Biochemist: The target is an SRPBCC family protein from Paracoccaceae.

Target sequence: MRIETTRDFQRPRARVLAAFRDPGRFSEVMQKFGIASRLAHTQPVPRWDCAVTWRNEPRQFTARLEEVTENEAMHLDVASTLASAGIALDFYDLPDGGCRVIARADVTAHTMMAKLALQSLRLVRGKAEGQLNRMIHAFGRPKV

Starting minibinder sequence: DVTEEEIEQLKKDIKFAKDNGKTSLQEILEDILKIILDGDDTEENPKMRMMSYLRMFVMSPADQ

Here is the predicted structure of the unmutated complex.
Amino acid sequence: MRIETTRDFQRPRARVLAAFRDPGRFSEVMQKFGIASRLAHTQPVPRWDCAVTWRNEPRQFTARLEEVTENEAMHLDVASTLASAGIALDFYDLPDGGCRVIARADVTAHTMMAKLALQSLRLVRGKAEGQLNRMIHAFGRPKV
Amino acid sequence: DVTEEEIEQLKKDIKFAKDNGKTSLQEILEDILKIILDGDDTEENPKMRMMSYLRMFVMSPADQ
């Protein structure tokens, strides 16, 4: 399943990139969305061990953020045994001095039950794109 | 736009999950149906809404 969203910021691209590079921002965003996270290491790229609680059971997945093109593009990899998502982030200058972030997510199911869930999730693609947009906004917003 | 045929297929898939004891899958599909039928995705609780989309990554192993 592929989803795409665009978020414009009234901040220079360098400031938005700096926000996305900050591991503390990643932790803040995960907490806002109810995801426990722990920075596991920073080399070769930052990686987090993530968890959510469902029916009083902790359920784990991993996140990994790589700047694939310096000052232009990042890639966030989210993975579990059941599914993975690759999120391409492209950062553009706007004529007014702002920044445009285009996020393209590709979700892959690895099990039969995850495939069934993914097929149904396509029915709400637009709302899923809205949630991705809210997450991108939380990443790129000013610190204060 | 979600068609009536797509909604009926989703209801059949929910029944399939229920009849086969796939409780995690059933909950995910019921959440999706609720999102479709409510029509208004409220932004007041981003934590709850995000969980609806993350559940496929964290489904119980019993449902695999």

All structures and binding outcomes here are computed predictions, not assay measurements.

The first step pairs Met50Lys with Phe57Ile in the binder's third helix. Met50 touches target Phe33, Gln131 and Met135, while Phe57 nestles among target Val78, Ala83, Ser84, Ala85 and Val107. Does the pair damage binding?

Structural biologist: It does; predicted binding suffers greatly. Lys50 keeps target Gln131 but sits near the like-charged Arg134, and Ile57 only grazes target Ala83. Repulsion and lost hydrophobic packing may both contribute.

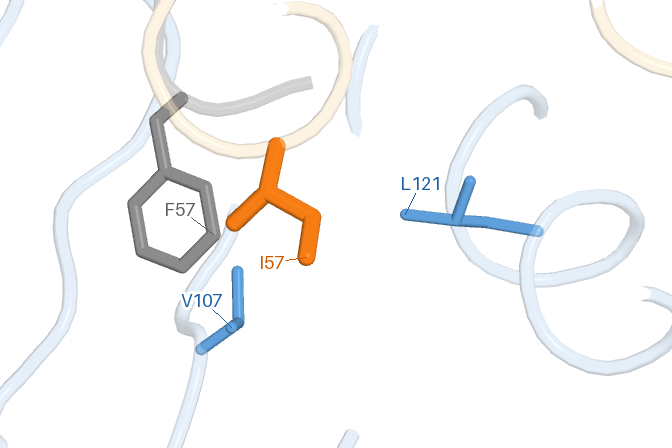
Phe57Ile with target Val107 and Leu121, the old binder overlaid on the new pose, showing the old side chain in gray, the new in orange and the target in blue. Here and below, any dashes link polar atoms that lie close in one sampled model; the discussion ignores those that don't recur across predictions.

Biochemist: Binder Leu10, in the first helix, touches target Leu123, and binder Leu25, in the second, touches target Leu116 and Ala117. Leu10Gly with Leu25Tyr would impair recognition. True?

Structural biologist: True, predicted recognition is severely impaired. No reliable bound arrangement emerges, so contacts cannot explain it. Glycine might loosen the helix, or tyrosine crowd the interface.

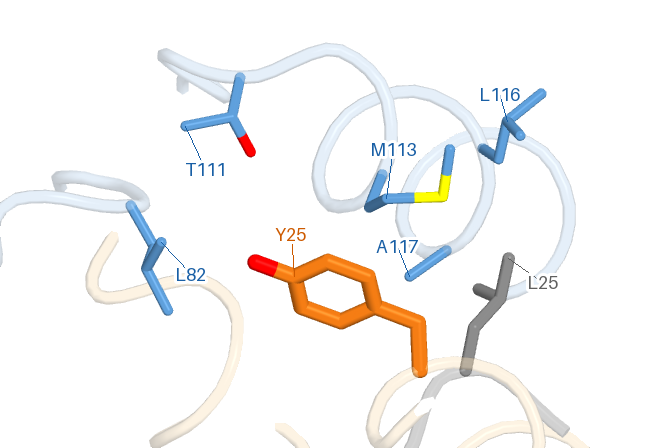
Leu25Tyr overlaid on the earlier design's pose, with target Met113, Leu116 and Ala117.

Biochemist: Binder Ser24, in the second helix, rests against target Trp54. In which direction does Ser24Leu push binding?

Structural biologist: Downward, in the prediction. Leucine touches target Met113 instead, and binder Glu27 loses its hydrogen bond to target Trp54. A greasy side chain probably fits poorly beside the target's nearby arginines.

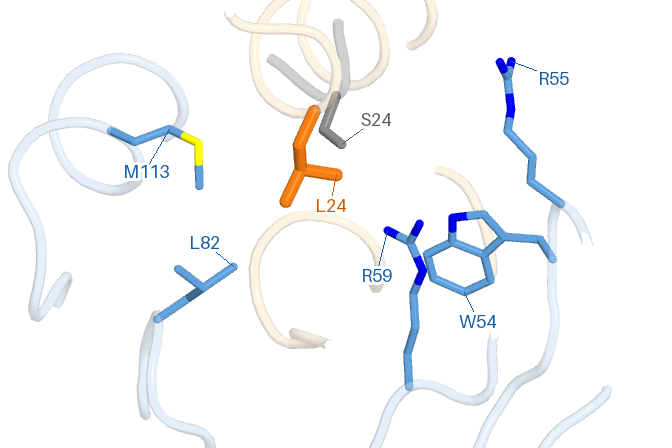
Ser24Leu with target Trp54, Arg55, Arg59 and Met113.

Biochemist: Besides that hydrogen bond, binder Glu27 forms a salt bridge with target Arg55. Assess whether Glu27Met damages binding.

Structural biologist: It does; modelled binding suffers. Methionine still lies against target Trp54 but makes neither polar interaction, suggesting that packing alone cannot replace the carboxylate.

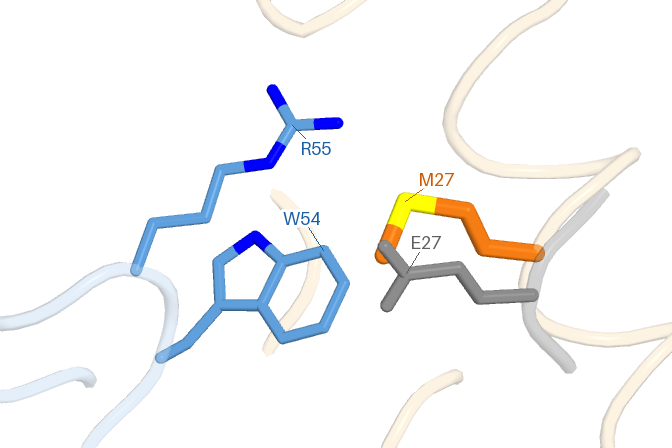
Glu27Met with target Trp54 and Arg55.

Biochemist: Binder Ser60, in the tail after the third helix, just brushes target Arg59. Ser60Thr would impair recognition. True?

Structural biologist: Not true; predicted recognition stays steady. Threonine sits more fully against target Arg59, but the extra methyl group apparently adds little. The starting design remains the incumbent.

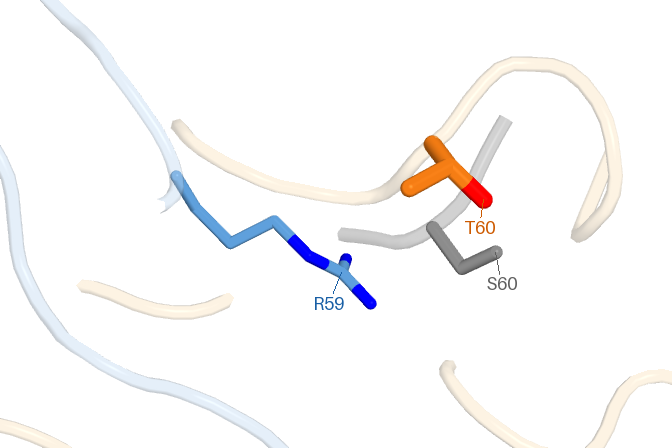
Ser60Thr with target Arg59.

Biochemist: Binder Val58 ends the third helix, touching target Val52, Trp54 and Arg59. Which way does Val58Phe push binding?

Structural biologist: Nowhere; computed binding stays put. The ring trades target Trp54 for Phe61, and the backbone hydrogen bond to target Arg59 survives. Gains and losses seem to balance, and valine stays.

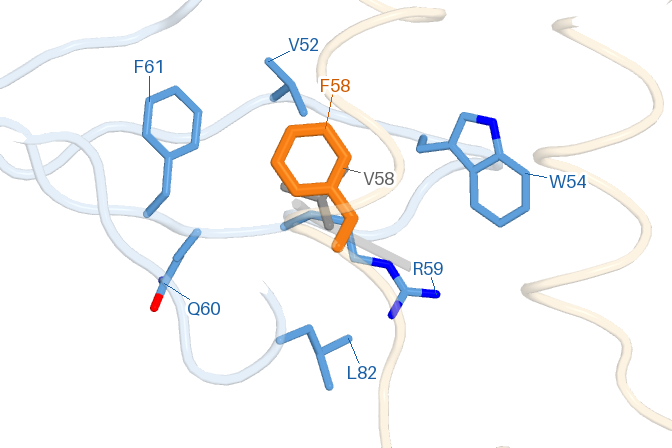
Val58Phe with target Val52, Trp54, Arg59 and Phe61.

Biochemist: Binder Pro61, in the tail, makes only glancing contact with target Arg59. Does Pro61Trp damage binding?

Structural biologist: It does; predicted binding suffers badly. Tryptophan reaches target Leu82, Met113 and Ala114, yet binder Leu10 and Ile32 lose their contacts with target Leu123 and Val124, respectively. Accommodating the large ring may disturb packing elsewhere, or proline's rigidity may matter.

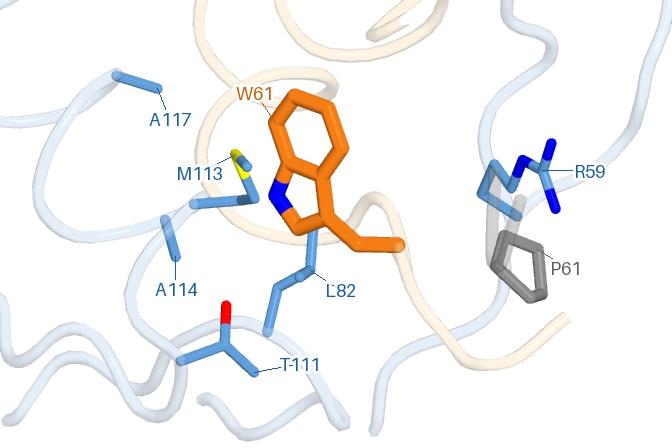
Pro61Trp with target Arg59, Leu82, Met113 and Ala114.

Biochemist: Binder Ile36, in the second helix, leans on target Leu123 and Val124. Ile36Phe would impair recognition. True?

Structural biologist: Not true; modelled recognition holds steady. Phenylalanine only skims those residues and target Lys127, so close packing here appears dispensable. The incumbent stands.

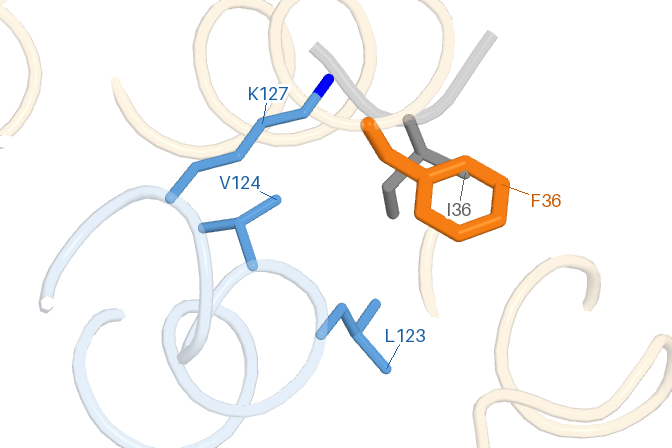
Ile36Phe with target Leu123, Val124 and Lys127.

Biochemist: Back at binder Ser24, against target Trp54, in which direction does Ser24Asp push binding?

Structural biologist: Upward, by the prediction, making this the new incumbent. Aspartate keeps the contact and adds salt bridges to target Arg55 and Arg59. Charge pairing is the likely reason, consistent with leucine's poorer showing here.

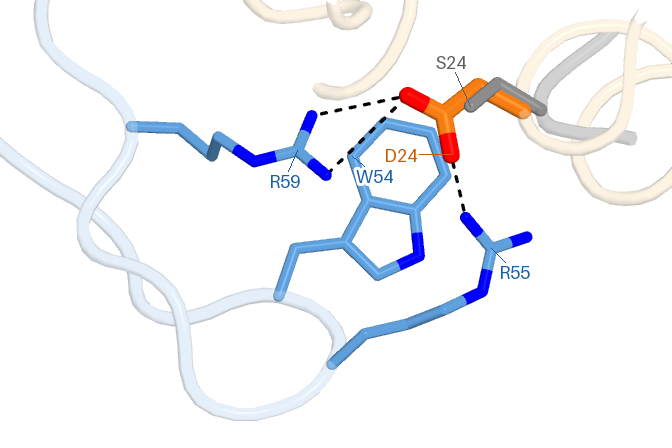
Ser24Asp with target Trp54, Arg55 and Arg59.

Biochemist: Binder Asp40, in the loop before the third helix, touches target Lys127, while binder Arg49, within that helix, grazes target Gln131. Assess whether Asp40Lys with Arg49Ala damages binding.

Structural biologist: It doesn't; predicted binding improves, and both substitutions join the incumbent. Lys40 and Ala49 make only faint contact with those same partners, and binder Leu54 gains target Phe61. The contacts offer no clear explanation, and neither substitution can be credited alone.

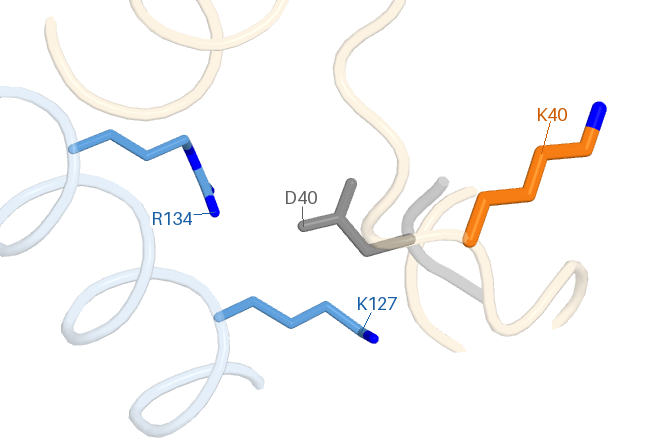
Asp40Lys with target Lys127 and Arg134.

Biochemist: The binder's own Arg55, in the third helix, lies against target Trp54. Arg55Phe would impair recognition. True?

Structural biologist: True, predicted recognition is far poorer. Phenylalanine settles among target Ile35, Phe61, Val78 and Met135, the binder shifts, and its Asp24 loses target Trp54 and the bridge to target Arg55. Burying the ring probably pulls the binder away from more useful contacts.

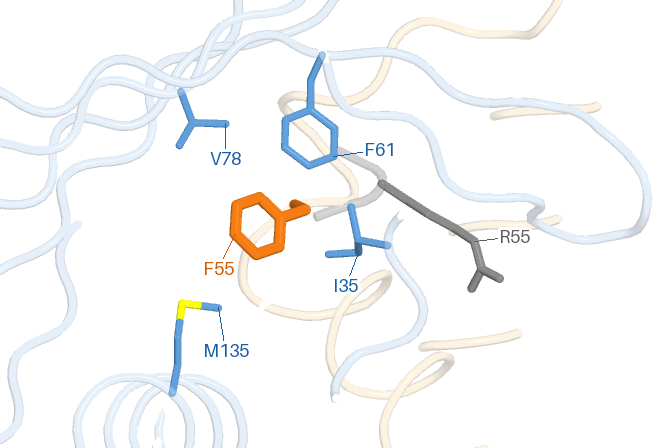
Arg55Phe with target Ile35, Phe61, Val78 and Met135, the old binder overlaid on the new pose.

Biochemist: Binder Asp41, a loop residue, touches target Lys127 and forms a salt bridge with target Arg134. Which way does Asp41Glu push binding?

Structural biologist: Nowhere; expected binding stays put, as does the incumbent. Glutamate holds no lasting target contact, which suggests that this loop's salt bridge contributes little.

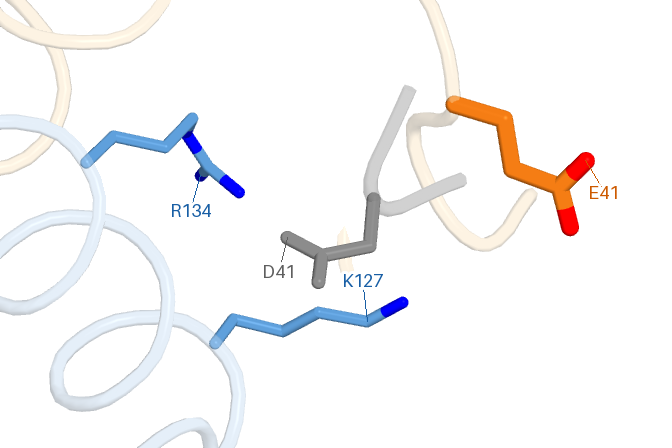
Asp41Glu with target Lys127 and Arg134.

Biochemist: Binder Glu43, early in the third helix, also pairs with target Arg134. Does Glu43Gly damage binding?

Structural biologist: It doesn't; computed binding is stable, though glycine has no persistent target contact. Exposed salt bridges often gain little over contact with water, which may apply here. The incumbent keeps glutamate.

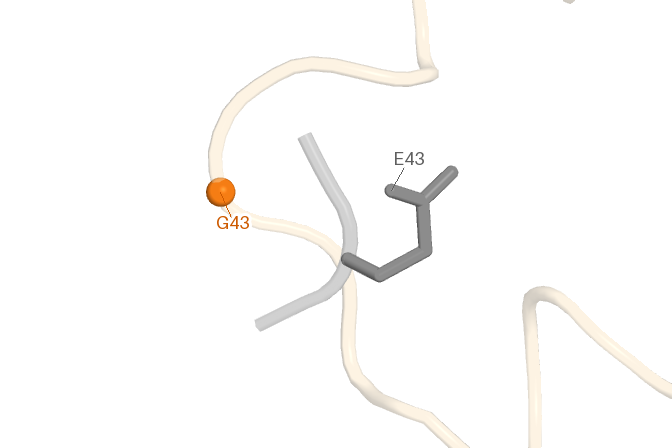
Glu43Gly, the old binder overlaid on the new pose, with no target residue near enough to draw.

Biochemist: Binder Pro46, in the same helix, rests on target Phe33. Pro46Gln would impair recognition. True?

Structural biologist: Not true; recognition is predicted to improve, and this step gives a new incumbent. Glutamine lies along target Lys127, Gly130 and Arg134, hydrogen bonding to the arginine, while binder Ala49 gains target Val124 and Lys127. Removing proline may let the helix settle closer, with the longer polar side chain adding reach.

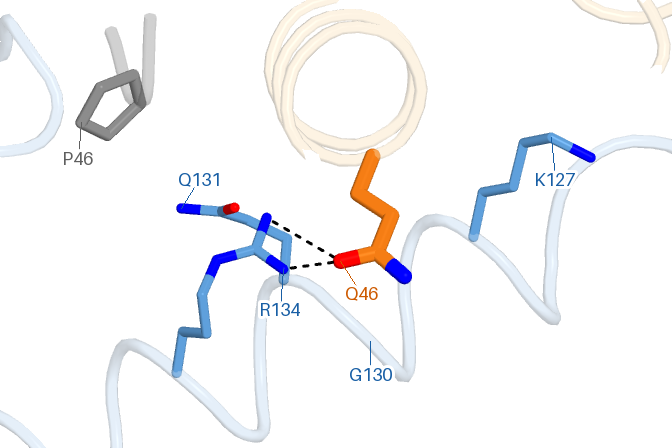
Pro46Gln with target Lys127, Gly130, Gln131 and Arg134, the old binder overlaid on the new pose.

Biochemist: Neighboring binder Asn45 now touches target Lys127. In which direction does Asn45Phe push binding?

Structural biologist: Nowhere, according to the prediction. Phenylalanine meets the same lysine and apparently finds nothing more to grip, so asparagine stays.

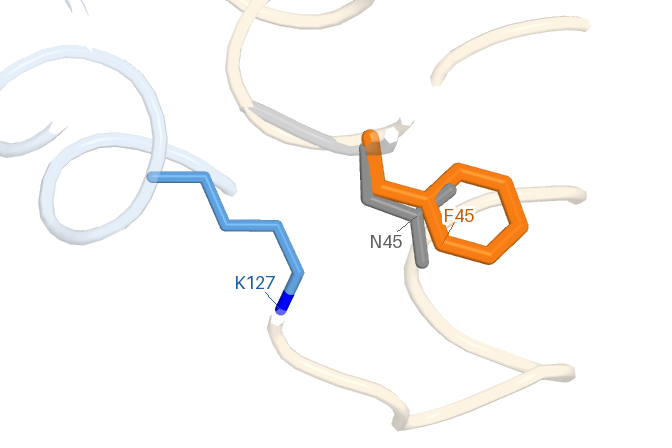
Asn45Phe with target Lys127.

Biochemist: Binder Gln46 touches target Lys127 and Gly130 and hydrogen bonds to target Arg134. Assess whether Gln46Glu damages binding.

Structural biologist: It doesn't; modelled binding is stable. Glutamate keeps those partners and turns the hydrogen bond into a salt bridge. Shape and polarity seem to matter more than charge here, and the incumbent keeps glutamine.

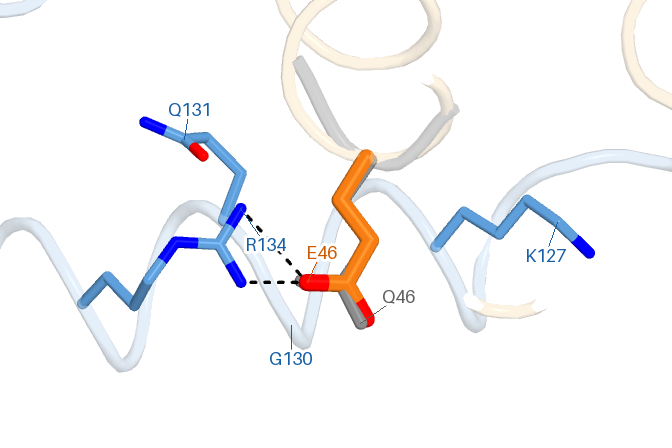
Gln46Glu with target Lys127, Gly130, Gln131 and Arg134.

Biochemist: Which design comes out best overall?

Structural biologist: The one carrying Ser24Asp, Asp40Lys, Pro46Gln and Arg49Ala. It is predicted to bind far better than the start, with a confidently modelled interface.

Final sequence: DVTEEEIEQLKKDIKFAKDNGKTDLQEILEDILKIILDGKDTEENQKMAMMSYLRMFVMSPADQ

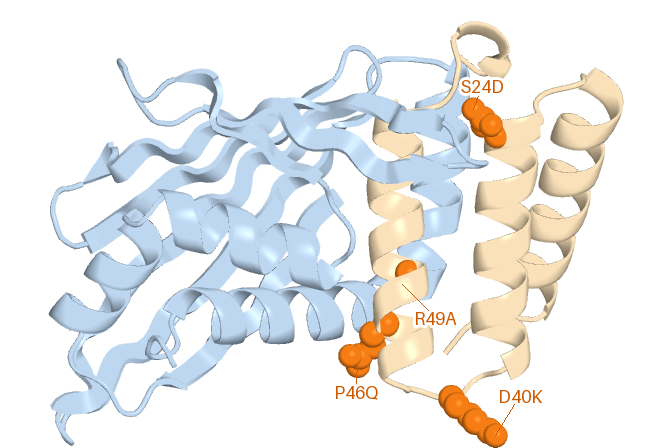
The whole final complex, with the target pale blue, the binder pale orange and side chains that differ from the start as orange spheres.

Biochemist: What does this target want from a binder?

Structural biologist: The predictions favor acidic side chains at binder positions 24 and 27, facing the target patch of Trp54, Arg55 and Arg59. Hydrophobic replacements fare worse at both. At binder position 46 they favor glutamine or glutamate over proline, within reach of target Arg134. Binder Lys40 and Ala49 are supported only as a pair.

They also favor keeping the hydrophobic framework: binder Phe57 against the target strands bearing Val78, Ala85 and Val107, binder Met50 by target Gln131 and Leu132, and binder Leu25 by target Met113 and Ala117. The evidence for these, and for binder Leu10, comes from double substitutions, so their individual weights are uncertain. Binder positions 36, 41, 43, 45, 58 and 60 tolerate the replacements tried without benefiting.

The predictions argue against bulky aromatics in place of binder Arg55 or Pro61. Both substitutions win new hydrophobic contacts while established ones are lost, so added packing is best judged by what happens across the whole interface.